# Substitutions in a minibinder against a Kordiimonas DUF4286 family protein

The target is a DUF4286 family protein from Kordiimonas.

Target sequence: MVLDETLYAVKVWVDPERGQAYINWLKGGHVAEVASAPGVIWARLIELEDCAPDGWLGFLALYAFESRQALEAYQTSDLFRSFAPIYKEFDGVFRAERAIGEVVEYHGR

Starting binder sequence: QTLKEKVVEELEKEFDENLDELDEKYFKPNGLTKRVAKKTFVEMAKESDKLKTYDEMLEDFIFFVKHRQ

A model of the two together, with the target as the first chain:
């Protein structure tokens, strides 16, 4: 039985007027690049149907890490830090929030 | 020891002096432990292509903490 040990969720909201280049970057391989990090079991990028109250577009990146230690290794990795210039490039056109949790119940095939 | 290495040591020292306050204000609310935050700050300081003051480096780091993916 396979259970995801630690789920790392990143929710971003993107300005529809100014944020297309950010969206292109996000959908253009960023999630796959993070998914290549040691200990990532799977990743999903989800376009949310509803906008934020301010009309910004929602995206949710979900990453299953095999352990909390694997997530912390990612968070201290060169890969993780390598995105910093990109966030500065897109300052003002996106917001990000995160949630981290352990899988305590699973139902699936 | 190079000038860059000495600057990074001074940045780390000042970061340590403020770590508990930074943790309450910035790291805990953004899901980051003190251990991970310190390691990341020091590595970003080493990777910076310019010598920065503590305030400049911290501003860049807090921006990263808030926007990281």

Nothing here is measured experimentally: structures and binding effects alike are computational predictions.

## Trial 1: phenylalanine in place of Tyr54

The starting design is our first baseline. This substitution removes the hydroxyl from binder Tyr54, a helix 3 residue with no consistent target contact. Predicted affinity is maintained. Phenylalanine also stays clear of the target, which probably explains why, and the baseline keeps tyrosine.

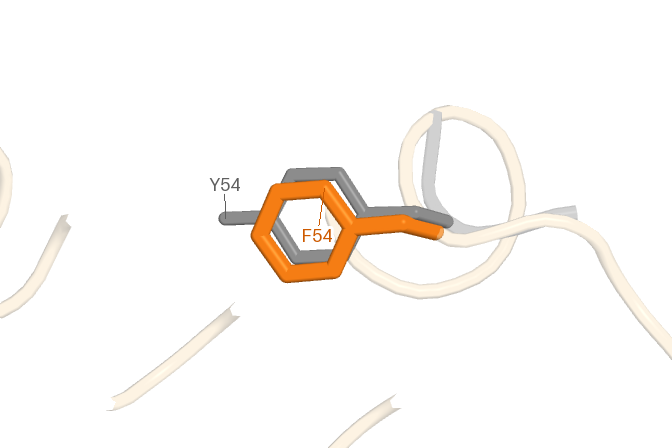
Phenylalanine (orange) in place of binder Tyr54 (gray), with no target residue (blue in other close-ups) near enough to draw. Each close-up shows one of several predicted models, with close polar atoms joined by dashes; the text follows the consensus of the predictions, so the two can differ.

## Trial 2: glutamate in place of Lys39

Binder Lys39, in helix 2, rests against target Thr76. When you put glutamate here, computed affinity holds, and the baseline stays. Glutamate touches the same threonine, so charge seems to matter little beside this neutral partner.

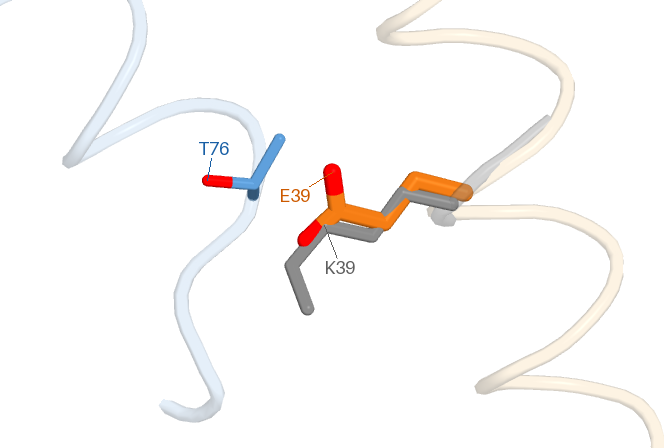
Glutamate in place of binder Lys39, beside target Thr76.

## Trial 3: arginine in place of Glu47, glutamate in place of Arg68

Binder Glu47, in helix 2, forms a salt bridge with target Arg81 and lies near target Asp78. Arg68, in the binder's tail, touches target Phe80 and Arg98, hydrogen bonding to the latter through its backbone. With both charges reversed, the binder likely ranks far below the baseline.

The variant cannot be placed reliably on the target and is dropped. Turning a salt bridge into a repulsion is one plausible cost, but either substitution could be responsible.

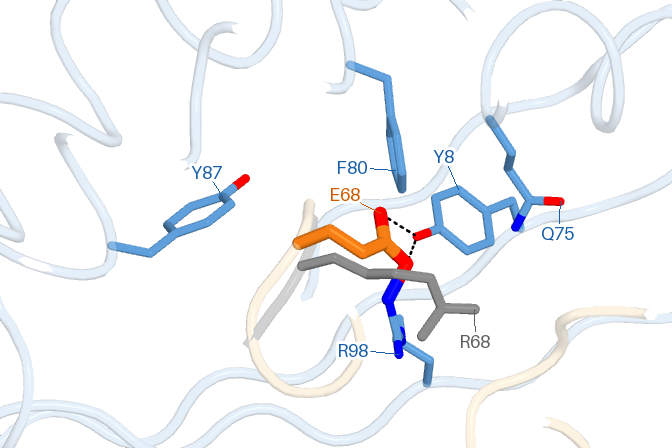
Glutamate in place of binder Arg68, with target Tyr8, Phe80, Tyr87 and Arg98.

## Trial 4: tyrosine in place of Phe64

Binder Phe64, in helix 3, nestles against target Phe80, Arg81, Ala84 and Tyr87. Should tyrosine replace it, recognition of the target is predicted to deteriorate. No dependable binding geometry emerges, and phenylalanine stays. A likely reason is that this largely nonpolar patch accommodates an added polar group poorly.

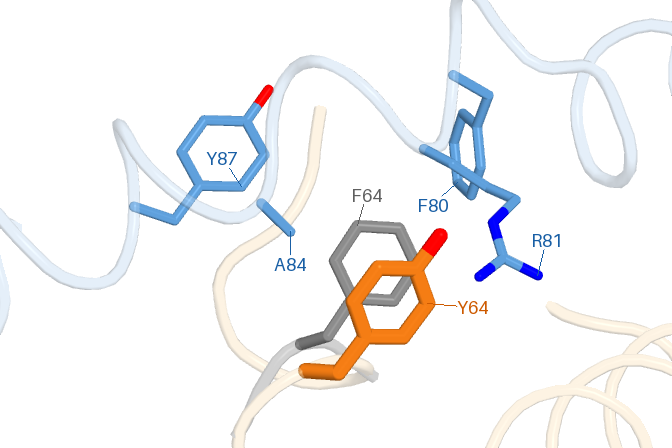
Tyrosine in place of binder Phe64, with target Phe80, Arg81, Ala84 and Tyr87.

## Trial 5: leucine in place of Asn30, tyrosine in place of His67

Asn30, in a binder loop, hydrogen bonds to target Arg98, while binder His67 in helix 3 lies against target Tyr87 and Phe94. According to the prediction, the double variant binds far worse than the baseline.

Its placement is uncertain, and it is discarded. Leucine's side chain cannot hydrogen bond, and tyrosine may be too large for the histidine's space, but the two effects cannot be separated.

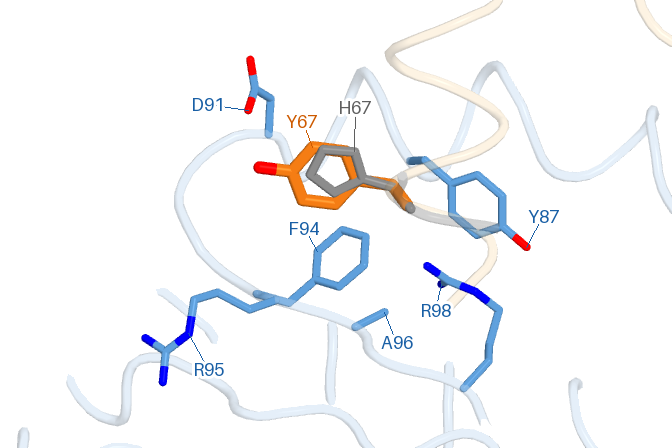
Tyrosine in place of binder His67, laid onto the earlier design's pose, with target Tyr87, Asp91, Phe94 and Arg98.

## Trial 6: threonine in place of Lys39

This substitution shortens binder Lys39, the neighbor of target Thr76, and removes its charge. Modelled affinity is maintained relative to the baseline, which keeps lysine. The contact survives, suggesting that it asks little of the side chain.

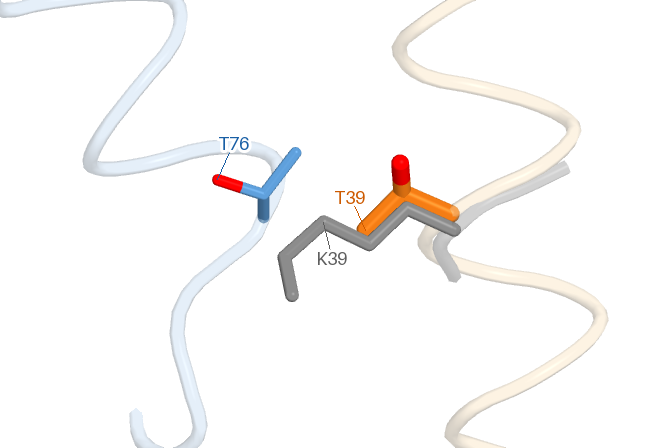
Threonine in place of binder Lys39, beside target Thr76.

## Trial 7: tyrosine in place of Arg35

Binder Arg35, in helix 2, forms a salt bridge with target Glu72. When you put tyrosine here, predicted affinity holds, so the baseline is unchanged. The ring leans on that glutamate instead. Either the packing compensates or the bridge is worth little.

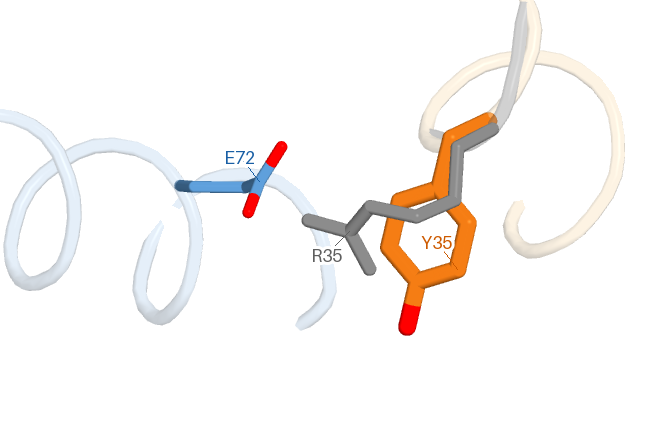
Tyrosine in place of binder Arg35, beside target Glu72.

## Trial 8: lysine in place of Arg35

Lysine keeps the positive charge that binder Arg35 offers target Glu72, with less reach. With it, the binder likely ranks alongside the baseline, which stays. Lysine makes no lasting target contact, so the salt bridge appears dispensable.

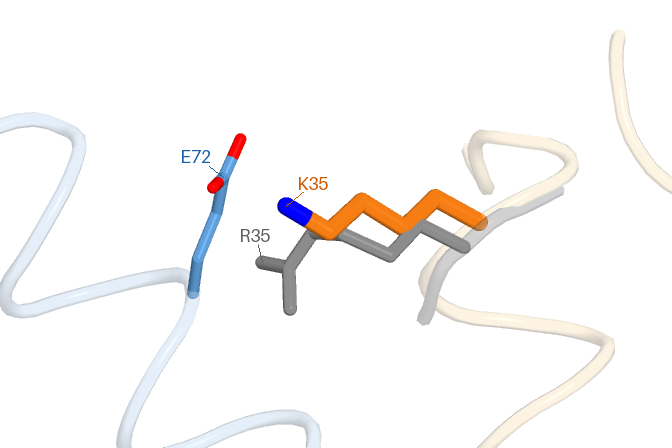
Lysine in place of binder Arg35, with target Glu72.

## Trial 9: aspartate in place of Phe64

Here a small acid replaces the ring that binder Phe64 sets against target Phe80, Arg81, Ala84 and Tyr87. Should this substitution be made, recognition is expected to deteriorate. The variant has no reliable docked position and is dropped. Aspartate probably sacrifices nonpolar packing that the nearby positive charge cannot repay.

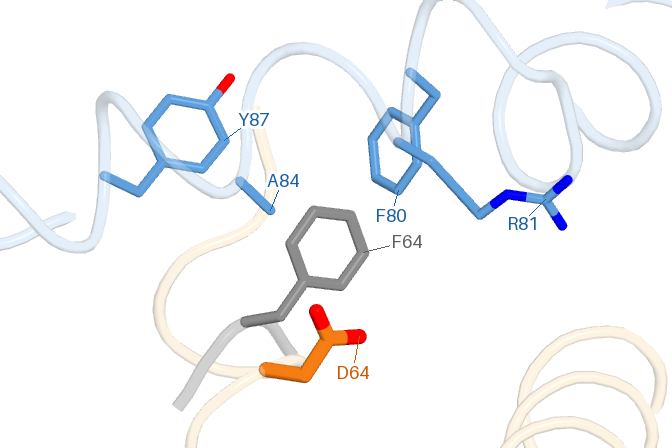
Aspartate in place of binder Phe64, with target Phe80, Arg81, Ala84 and Tyr87.

## Trial 10: glutamate in place of Arg35, valine in place of Gln69

Binder Arg35 pairs with target Glu72. The binder's terminal Gln69 touches target Val10 and Tyr87, hydrogen bonds to target Tyr22, and bonds through its backbone to target Tyr74 and Tyr87. According to the prediction, the double variant binds better than the baseline, and both substitutions are carried forward.

Binder Glu35 has no persistent contact. Binder Val69 packs against target Val12, His30 and Tyr87, with backbone hydrogen bonds to target His30, Tyr63 and Tyr87. Elsewhere, binder Gly31 and Leu32 reach target Gln75, and binder Thr40 meets target Phe80. Valine plausibly suits its nonpolar and aromatic neighbors, but this trial cannot credit either substitution alone.

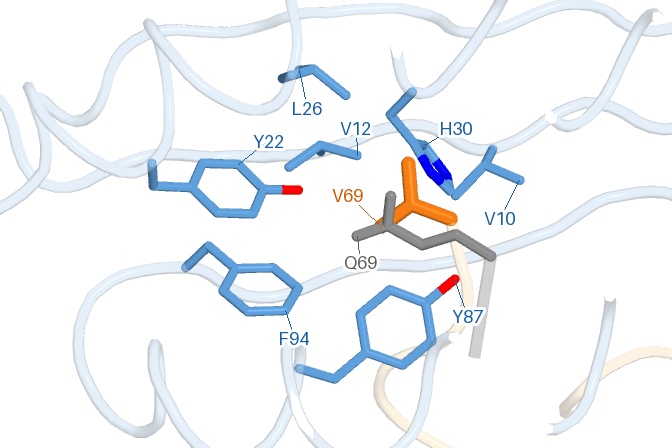
Valine in place of binder Gln69, with target Val10, Val12, Tyr22, His30 and Tyr87.

## Trial 11: leucine in place of Phe15, arginine in place of Met57

Binder Phe15 in helix 1 and Met57 in helix 3 both lack regular contact with the target. Predicted affinity following the two substitutions increases, and this becomes the baseline. Neither new residue engages the target, so the contacts do not explain the gain. An effect on the binder's own fold is possible.

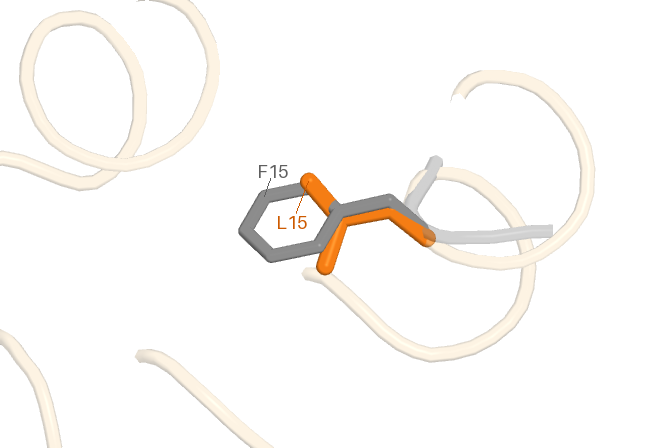
Leucine in place of binder Phe15, with no target residue close enough to draw.

## Trial 12: tyrosine in place of Val36, lysine in place of His67

Binder Val36, in helix 2, fits against target Glu72, Gln75 and Thr76, and binder His67 against target Tyr87 and Phe94. When you put in both substitutions, computed affinity falls sharply.

The modelled complex is too uncertain to read, and the pair is dropped. Tyrosine may crowd the target helix, or lysine may be a poor stand-in for a compact ring beside two aromatics.

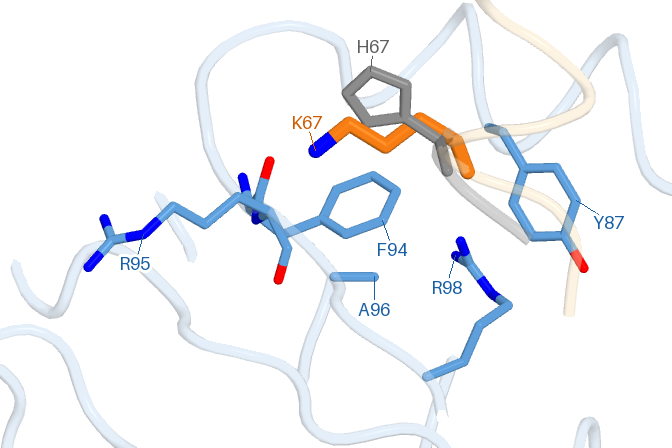
Lysine in place of binder His67, laid onto the earlier design's pose, with target Tyr87, Phe94 and Arg98.

## Trial 13: tyrosine in place of Lys39, tryptophan in place of Phe64

Binder Lys39 touches target Thr76, and binder Phe64 now contacts target Phe80, Ala84 and Tyr87. With both substitutions, the binder likely ranks far below the baseline, so neither is kept.

Both positions retain their partners, while target Phe80 loses binder Thr40 and gains binder Leu32. Since binder position 39 tolerates other changes, I suspect the bulkier tryptophan disturbs the fit, though it is not tested alone.

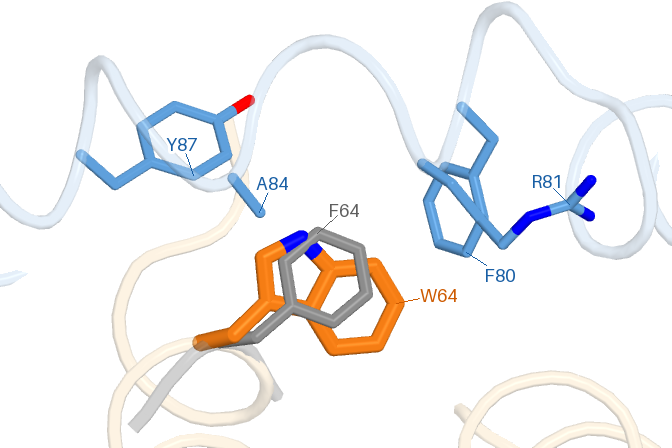
Tryptophan in place of binder Phe64, with target Phe80, Arg81, Ala84 and Tyr87.

## Trial 14: glutamine in place of Arg68

Binder Arg68 now hydrogen bonds to target Tyr8 and lies against target Phe80, Tyr87 and Arg98. Its backbone bonds to that arginine, and the two positive charges sit close together. Should glutamine replace it, recognition is predicted to improve greatly, making this the new baseline.

Glutamine keeps both hydrogen bonds and the packing with target Phe80 and Arg98. It loses target Tyr87, and binder Leu32 leaves target Gln75. The gain probably comes from removing charge repulsion while preserving the polar contacts.

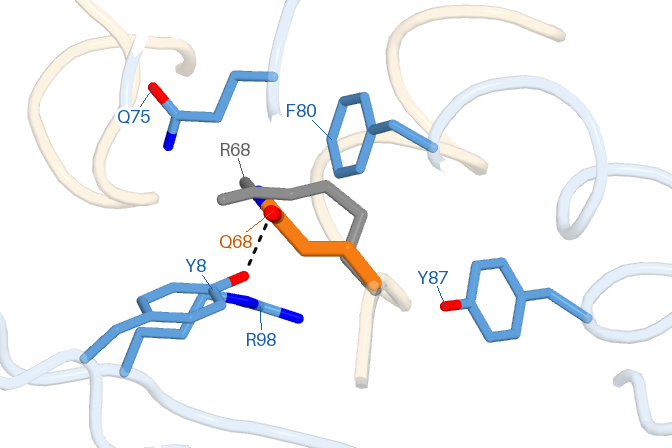
Glutamine in place of binder Arg68, with target Tyr8, Phe80, Tyr87 and Arg98.

## Trial 15: lysine in place of Gly31, arginine in place of Gln68

Gly31, in a binder loop, makes a backbone hydrogen bond to target Gln75, and binder Gln68 contacts target Tyr8, Phe80 and Arg98. According to the prediction, this variant binds far worse than the baseline, and it is discarded.

Binder Lys31 trades the hydrogen bond for contact with target Arg98 and Ile100, while binder Arg68 again puts like charges together. Undoing the previous trial could account for the loss, so the lysine's own effect is unknown.

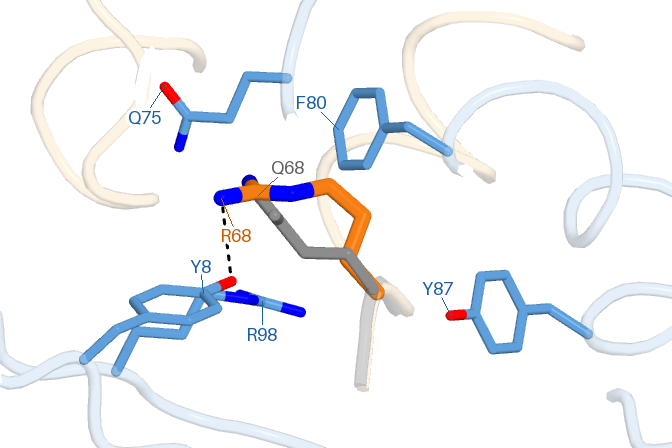
Arginine in place of binder Gln68, with target Tyr8, Phe80, Tyr87 and Arg98.

## Trial 16: leucine in place of Thr40

Binder Thr40, in helix 2, hydrogen bonds to the backbone of target Gln75 and touches target Phe80 and Arg81. Modelled affinity following this substitution decreases, so threonine stays.

Leucine keeps the packing but loses the hydrogen bond, which is the likely cost. New contacts from binder Leu32 to target Gln75 and binder Gln68 to target Tyr87 apparently do not compensate.

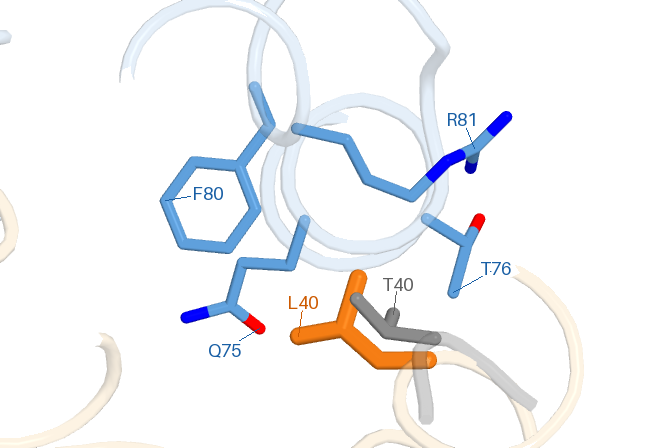
Leucine in place of binder Thr40, with target Gln75, Thr76, Phe80 and Arg81.

## Trial 17: histidine in place of Gln68

Binder Gln68 bonds to target Tyr8 and Arg98 and rests against target Phe80. When you put histidine here, predicted affinity holds, and the baseline keeps glutamine.

Histidine preserves these contacts, adding a side-chain hydrogen bond to target Arg98 and packing against target Tyr8 and Tyr87. Being mostly uncharged, it probably shares glutamine's main advantage, and the extra contacts bring no evident benefit.

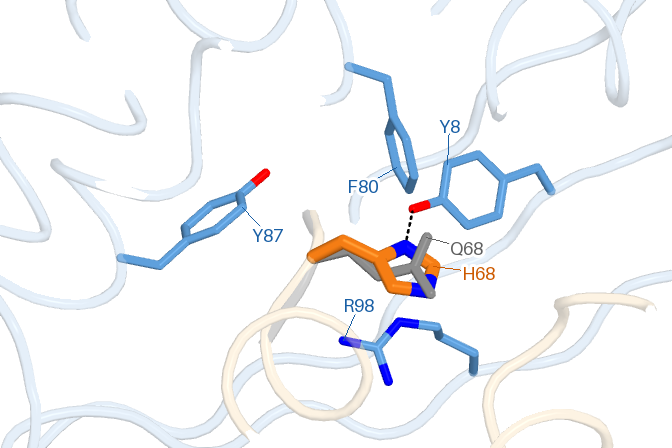
Histidine in place of binder Gln68, with target Tyr8, Phe80, Tyr87 and Arg98.

## Trial 18: glutamine in place of Val69

Binder Val69 now sits among target Val10, Val12, His30 and Tyr87, with backbone bonds to target Tyr63 and Tyr87. With glutamine restored, the binder likely ranks alongside the baseline, which keeps valine.

Glutamine touches target Val10 and Tyr87, hydrogen bonds to target Tyr22 and His30, and bonds through its backbone to target Tyr74 and Tyr87. Polar bonds seem able to replace some packing here, which cautions against crediting valine alone for trial 10.

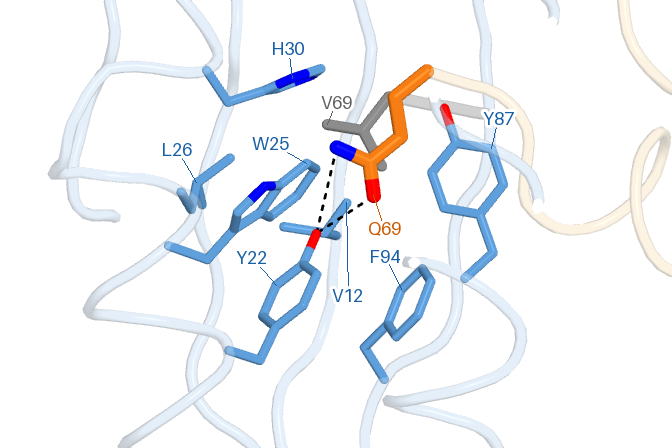
Glutamine in place of binder Val69, with target Val12, Tyr22, His30 and Tyr87.

## The resulting design and what the target wants

The best design comes from trial 14 and is predicted to bind far better than the start. Its new residues are Leu15, Glu35, Arg57, Gln68 and Val69.

Final sequence: QTLKEKVVEELEKELDENLDELDEKYFKPNGLTKEVAKKTFVEMAKESDKLKTYDERLEDFIFFVKHQV

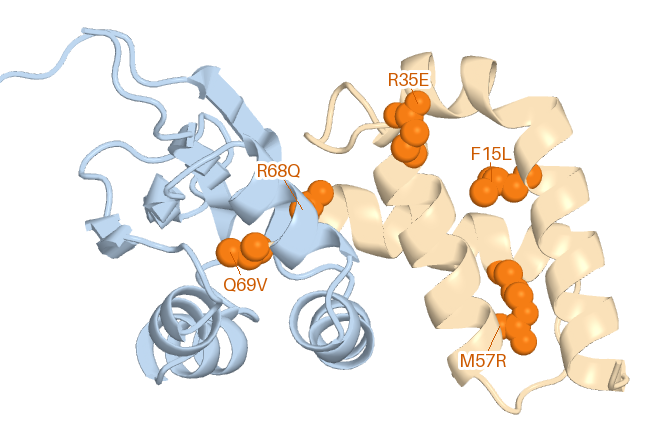
The final complex, with the target pale blue, the binder pale orange and side chains that differ from the start as orange spheres.

The predictions favor an interface carried by the binder's helix 2, helix 3 and tail. The clearest preference is for a neutral hydrogen-bonding side chain, glutamine or histidine, at binder position 68 beside target Arg98. They also favor phenylalanine at binder position 64, against target Phe80, Ala84 and Tyr87, and threonine at binder position 40, bonded to the target backbone.

Binder Asn30, Gly31, Val36, Glu47 and His67 are sensible to keep, although each is changed only as part of a pair. Binder Glu43, Met44 and Phe63 also contact the target but are untested. Binder positions 35 and 39 are permissive, and 69 accepts valine or glutamine. Away from the interface, binder Leu15 and Arg57 are favored together.

On these predictions, the things to avoid in a binder are a positive charge at position 68, a polar or probably a bulkier side chain at 64, and loss of the hydrogen-bonding hydroxyl at 40.